User: The target is a TPM domain-containing protein from a Saprospiraceae bacterium.

Target sequence: MYRFFSKAEEDIIIRAIRRVEKNSECEFRVHVDFADPHVSPIDAAIKAFNKLQMQYTRYRNGVLILILPERNEYAIIGDIGINSKVSSHYWNDVYDLMKAYYVDGRYVLGTVEAIEMIGLELVKYFPSERDHNELPDEISYTRK

Starting nanobody, numbered sequentially: EVQLVESGGGLVQAGGSLRLSCVASGIILGDGFAAWYRQPPGNERDWVATIAGRHTKYADSVKGRFTVSRDNAKNTLYLQMNSLEPEDTATYYCWDIENKIWGQGTLVTVSS

In silico complex, binder last:
């Protein structure tokens, strides 16, 4: 079984994702694909996004970072909800941030930096609803 | 026993600068989400800036003039405010987003 990140490295990345998801209502994933999809990195990211069913979020604000280790390539995409809040060049800015780390082999740090950069937008525009007074009571409506 | 304490406010002339500090006790700010807000006299609290890790986001009204930063060794969040304008007059609060704790505020008054 291939592993691009060590267990310790995965824990660092997962902790960054959980911090974003704790403080915002979103779906955020990092996906590593060792299969060669034979398409551009962006098209591969769109395919992975749809296969992971990431469009099914309340605010259409899913974000996917795709890494293609055998091609030495990567891509970042966001759904229409977050795209309506950020500039047209925003994802290129995230790509360039990651590139500055990835060219030096600093994959964990570059991935975490991207998660945190995107997290500022997600926390601002889609804050977590779990903090409102009615959330625990509304969760308790699960009747059988 | 858990608190955030702001300091560094005061009276300053327009065009001047101030550096606000927010010292946390009973919690560790770390690399988590934290923010600055301000409440102008007679108005509601307005978002100023947010920091997560090394990344920052600013309200349009303060971009290029204000810089948020932190020193994890001192468990302190900072707001450097440059080119201050009378419209920046407010009580400034730090906000620990992750633990949902407000500071007590520090008053900044910008005079002409």
């Amino acid at each position: 079984m291939y592993r691009f990140f060590s267990k310790a490295e995965e824990d660092i990345i997962i902790r960054a994702i959980r911090r974003v998801e704790k403080n915002s209502e979103c779906e955020f994933r990092v996906h590593v694909d060792f299969a060669d999809p034979h398409v551009s990195p962006i098209d591969a990211a769109i395919k992975a996004f749809n296969k992971l069913q990431m469009q099914y979020t309340r605010y259409r604000n899913g974000v996917l970072i795709l890494i293609l280790p055998e091609r030495n390539e990567y891509a970042i995409i966001g759904d229409i909800g977050i795209n309506s809040k950020v500039s047209s060049h925003y994802w290129n800015d995230v790509y360039d941030l990651m590139k500055a780390y990835y060219v030096d082999g600093r994959y964990v740090l570059g991935t975490v930096e991207a998660i945190e950069m995107i997290g500022l937008e997600l926390v601002k525009y889609f804050p977590s609803e779990r903090d409102h007074n009615e959330l625990p009571d509304e969760i308790s409506y699960t009747r059988k | 026993e858990v608190q955030l304490v702001e300091s560094g406010g005061g009276l300053v002339q327009a065009g001047g600068s101030l550096r606000l500090s927010c010292v946390a006790s009973g919690i560790i700010l770390g690399d988590g989400f934290a923010a600055w807000y301000r409440q102008p006299p007679g108005n509601e609290r307005d978002w100023v800036a947010t920091i997560a890790g090394r990344h920052t986001k600013y309200a349009d009204s303060v971009k290029g003039r204000f810089t948020v930063s932190r020193d994890n060794a001192k468990n302190t969040l900072y707001l450097q405010m440059n080119s201050l304008e009378p419209e920046d007059t407010a009580t400034y609060y730090c906000w620990d987003i992750e633990n949902k704790i407000w500071g007590q505020g520090t008053l900044v008054t910008v005079s002409s």

Reply: Every structure and binding outcome here is computed rather than measured.

User: The first candidate changes binder Lys57 to Ala in CDR2 and Glu98 to Ala in CDR3. The starting design has no reliable placement, so their contacts are unknown. How would you categorise the pair?

Reply: Affinity-reducing, by prediction. The pose remains uncertain, and the effects of the two lost charges cannot be separated.

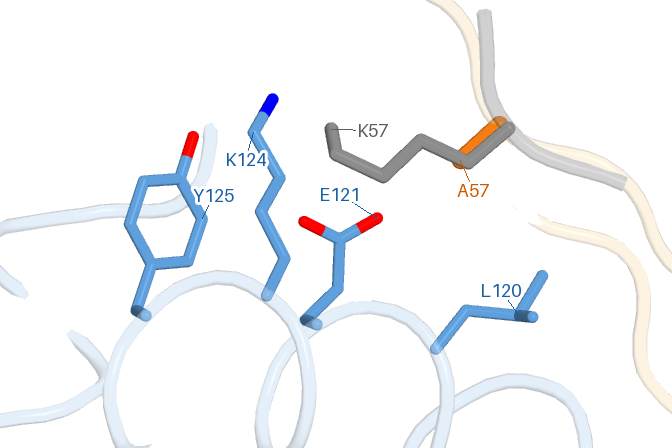
Lys57 to Ala near target Leu120, Glu121, Lys124 and Tyr125, with old side chains gray, new ones orange and target residues blue. These views use one predicted model apiece and draw its polar contacts as dashes; only those that persist from model to model count as bonds in the text.

User: How does Ile97 to Thr, in CDR3, look for binding?

Reply: Poor; predicted binding deteriorates. Threonine is smaller and more polar, but with neither version confidently docked, the cause is unclear.

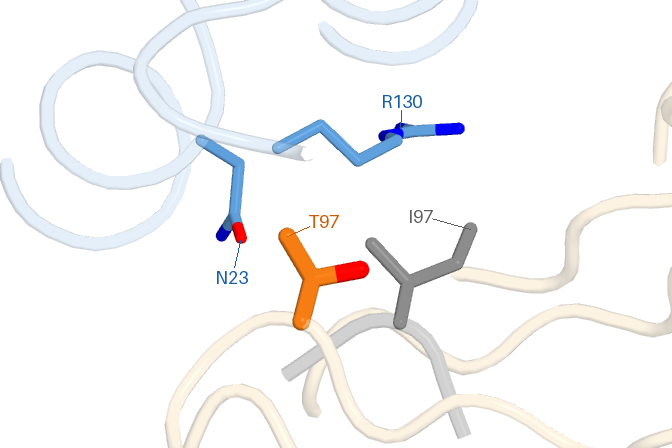
Ile97 to Thr, with target Asn23 and Arg130.

User: Does Gly32 to Leu, in CDR1, make this a better binder?

Reply: No, a worse one in the model. There is still no dependable pose to explain why.

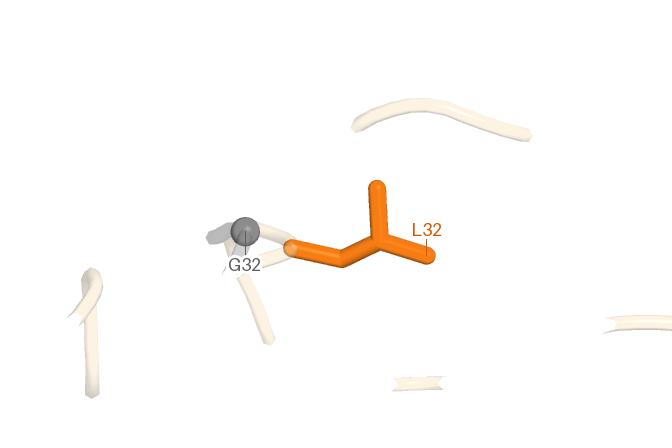
Gly32 to Leu, with the old binder overlaid on the new pose and no target residue close enough to draw.

User: Categorise Ala52 to Ser with Arg54 to Tyr, both in CDR2.

Reply: Predicted to be affinity-reducing. Placement stays unresolved, and either mutation could be responsible.

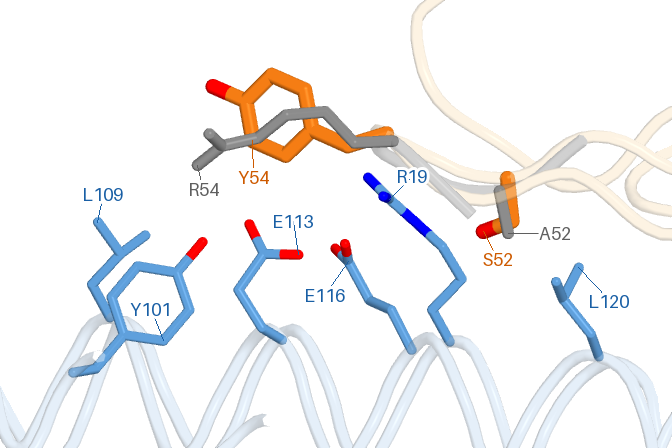
Ala52 to Ser and Arg54 to Tyr, with target residues including Arg19, Glu113, Glu116 and Leu120.

User: How does Gly32 to Glu look alongside Gly53 to Met in CDR2?

Reply: Poor; computed binding weakens. Replacing glycines can restrict a loop's shape, but no trustworthy interface emerges to support that explanation.

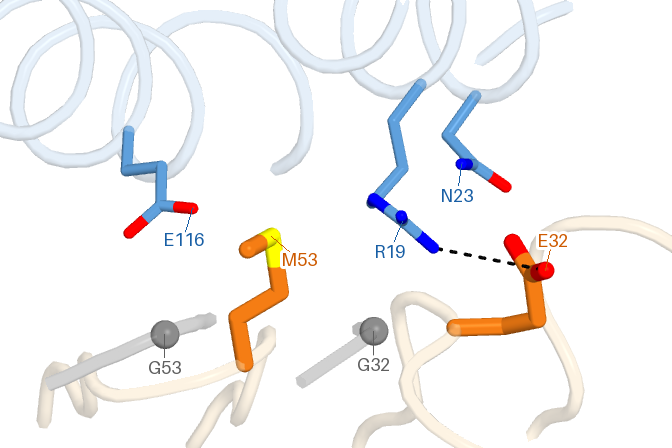
Gly32 to Glu and Gly53 to Met, with target Arg19, Asn23 and Glu116.

User: Do Phe33 to Ile, in CDR1, and Ile97 to Leu make a better binder?

Reply: No, the prediction is worse, and the docking remains uncertain. The starting design is still the incumbent.

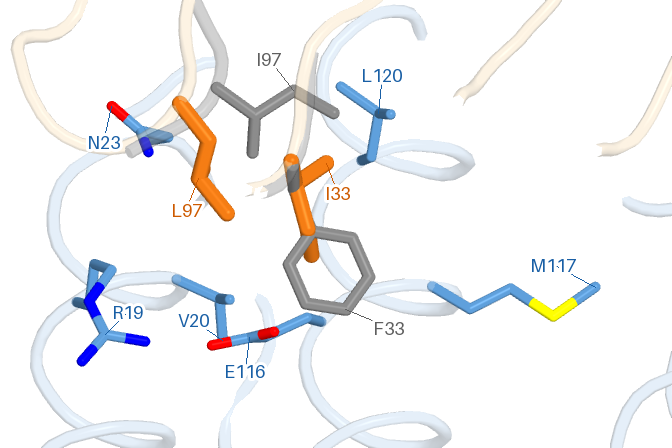
Phe33 to Ile and Ile97 to Leu, with the old binder overlaid on the new pose near target Arg19, Val20, Asn23 and Leu120.

User: Categorise Thr56 to Val, in CDR2, where the contacts are likewise unknown.

Reply: Affinity-enhancing in the model, so this becomes the incumbent. A credible pose appears, with Val56 grazing target Leu120. So light a contact hardly explains the gain; swapping a hydroxyl for a methyl may instead help settle the loop.

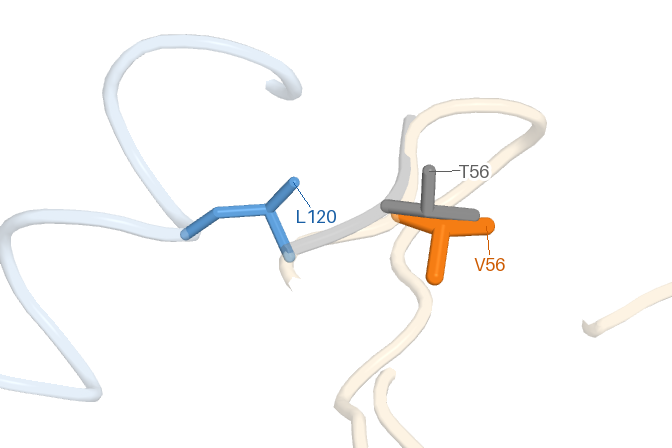
Thr56 to Val, with target Leu120.

User: In that incumbent, CDR2's His55 rests against target Leu97, Glu113, Glu116 and Met117, hydrogen-bonding to Glu113's side chain and backbone. How does His55 to Tyr look?

Reply: Very poor; predicted binding falls sharply and the pose becomes unreliable. The longer tyrosine probably cannot reproduce the hydrogen bonds of histidine's compact ring.

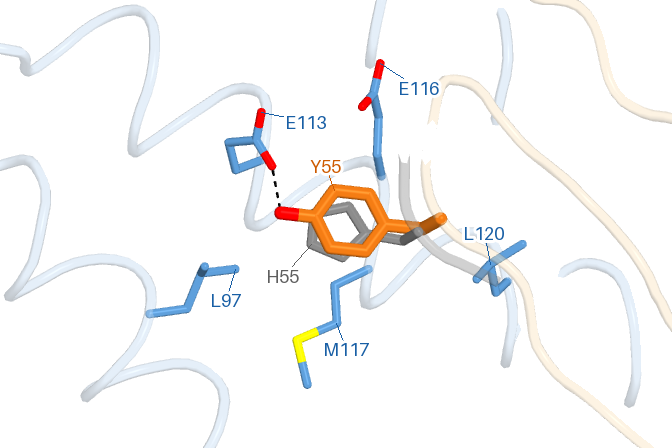
His55 to Tyr, with target Leu97, Glu113, Glu116, Met117 and Leu120.

User: Thr50, in CDR2, lies against target Leu120. Does Thr50 to Trp make a better binder?

Reply: No, a far worse one by prediction, with no settled placement. The bulky indole likely needs more room than there is beside Leu120.

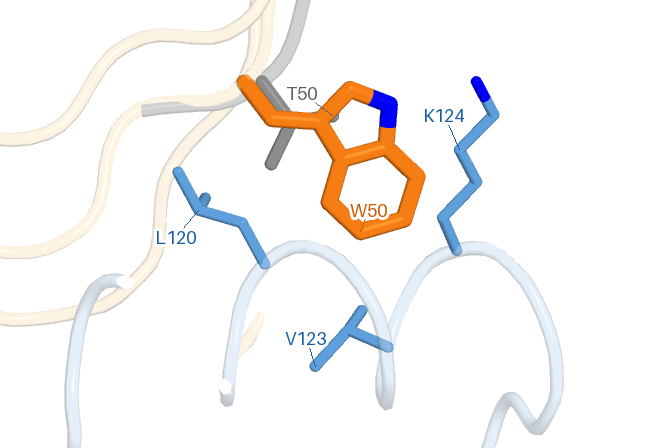
Thr50 to Trp, with target Leu120, Val123 and Lys124.

User: Gly32 only brushes target Arg19. Categorise Gly32 to Tyr.

Reply: Strongly affinity-reducing in the model, and the docking loses its definition. Every candidate replacing this glycine has fared worse, suggesting that the loop needs its flexibility or small size.

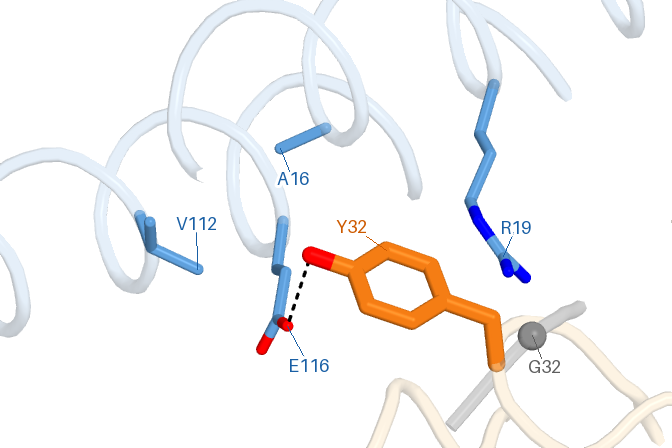
Gly32 to Tyr, with target Ala16, Arg19, Val112 and Glu116.

User: Ala52 sits against target Leu120. How does Ala52 to Leu look?

Reply: Very promising; predicted binding improves greatly, giving a new incumbent. Leu52 keeps the Leu120 contact and also reaches target Arg19 and Glu116. It probably fills space that alanine leaves empty, meeting the nonpolar stems of those charged side chains.

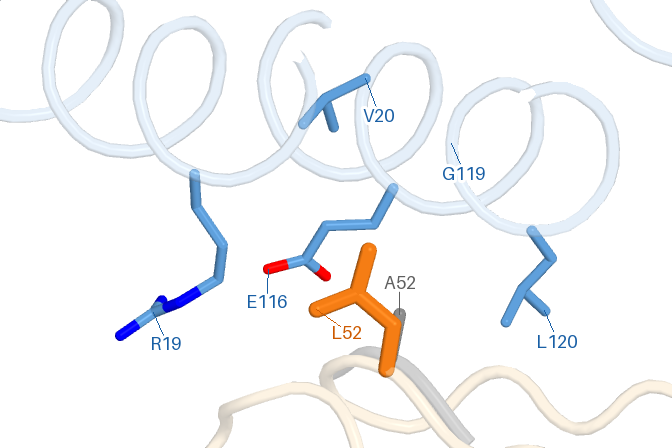
Ala52 to Leu, with target Arg19, Val20, Glu116, Gly119 and Leu120.

User: Phe33 nestles among target Arg19, Val20, Asn23, Gly119, Leu120 and Val123. Does Phe33 to Ser make a better binder?

Reply: No, a much worse one in the prediction, which can no longer place it reliably. The ring seems to anchor the binder on this helical surface, and a small polar serine cannot cover the same area.

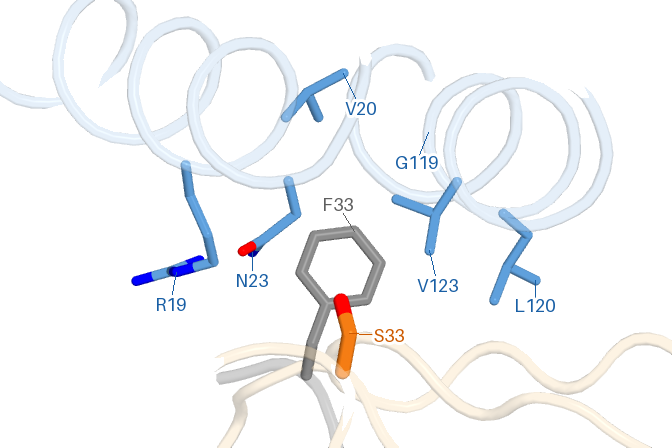
Phe33 to Ser, with target Arg19, Val20, Asn23, Gly119, Leu120 and Val123.

User: CDR1's Ala34 has no consistent target contact, while Gly53 skims target Glu116. Categorise Ala34 to Val with Gly53 to Arg.

Reply: Affinity-enhancing, as computed, and both carry forward. Arg53 forms salt bridges with target Glu113 and Glu116, while Val34 still makes no lasting contact. Binder Ile97 gains contact with target Val123, and binder Arg54 loses its packing against Glu113. A positive charge meeting an acidic patch is a plausible reason, though neither mutation appears alone.

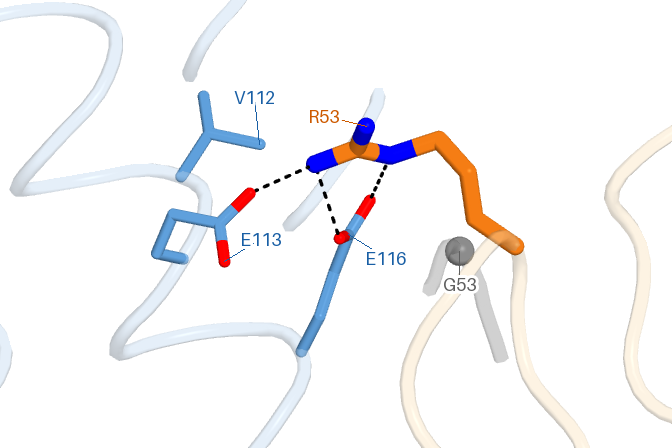
Gly53 to Arg, with target Val112, Glu113 and Glu116.

User: Leu52 presses against target Arg19, Glu116 and Leu120. How does Leu52 to Tyr look?

Reply: Poor; modelled binding deteriorates. Tyrosine touches the same residues, and new contacts appear elsewhere, including a salt bridge from binder Asp31 to target Arg19. However, Phe33 loses target Arg19 and Val20, and Arg53 loses its bridge to Glu113. The larger ring may push its neighbours out of place.

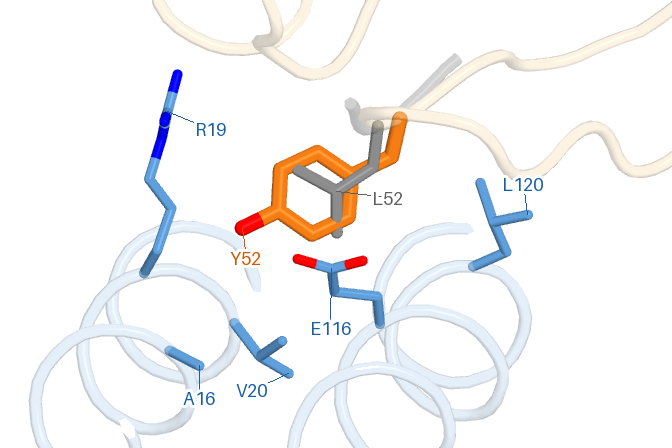
Leu52 to Tyr, with target Ala16, Arg19, Val20, Glu116 and Leu120.

User: CDR1's Asp31 lightly touches target Arg19. Lys57 lies along target Leu120, Glu121, Lys124 and Tyr125, forming a salt bridge with Glu121. Do Asp31 to Val and Lys57 to His make a better binder?

Reply: No, a far worse one by prediction. Val31 makes a backbone hydrogen bond to Arg19, but His57 retains only Leu120. Binder Leu52 also loses Leu120, and Ile97 loses target Asn23. Giving up lysine's reach and charge is a likely cost, though Val31 may share the blame.

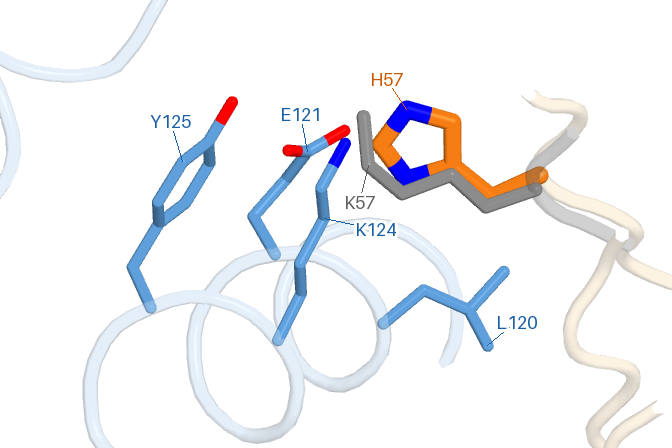
Lys57 to His, with target Leu120, Glu121, Lys124 and Tyr125.

User: Val56 makes only glancing contact with target Leu120. Categorise Val56 to Leu.

Reply: Predicted to be affinity-reducing. Leu56 touches Leu120 just as lightly, while binder His55 gains contact with that residue and Leu52 loses it. Since valine outperforms both threonine and leucine, this position may suit a nonpolar side chain that branches close to the backbone.

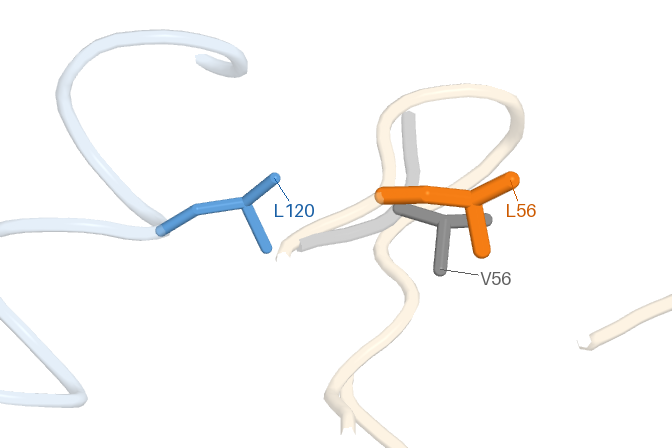
Val56 to Leu, with target Leu120.

User: Which design comes out best, and what does this target want from a binder?

Reply: The best carries Ala34 to Val, Ala52 to Leu, Gly53 to Arg and Thr56 to Val. It has a confident modelled interface and is predicted to bind far better than the start.

Final sequence: EVQLVESGGGLVQAGGSLRLSCVASGIILGDGFVAWYRQPPGNERDWVATILRRHVKYADSVKGRFTVSRDNAKNTLYLQMNSLEPEDTATYYCWDIENKIWGQGTLVTVSS

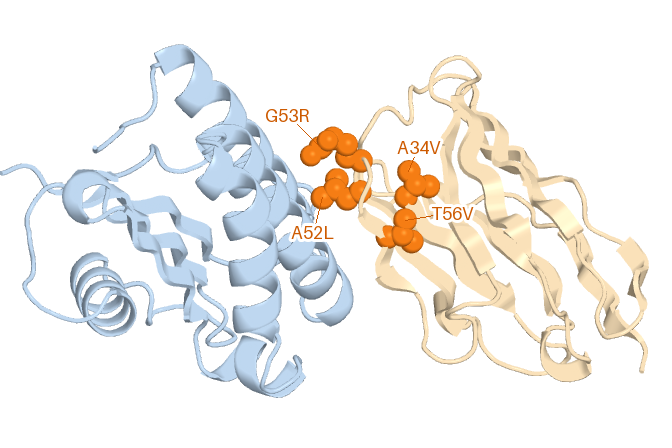
The final complex, with the target pale blue, the binder pale orange and side chains that differ from the start as orange spheres.

The predictions favor a closely fitted nonpolar centre on the target's helices. Binder Phe33 supplies a broad ring across Val20, Gly119, Leu120 and Val123, while medium-sized Leu52 and small Thr50 meet Leu120. Binder Ile97 adds contact with Asn23 and Val123, and framework Trp47 with Lys124.

Around that centre, they favor complementary charges and hydrogen bonds. Binder Arg53 pairs with target Glu113 and Glu116, Arg54 with Glu113, Lys57 with Glu121, and Glu98 with Arg19, although these charges are never tested singly. Compact His55 hydrogen-bonds to Glu113. Gly32 and Val56 seem to matter more for loop shape than for contact.

The changes to avoid, on these predictions, are larger aromatic side chains at binder positions 32, 50, 52 and 55, loss of the Phe33 ring, and probably shortening Lys57.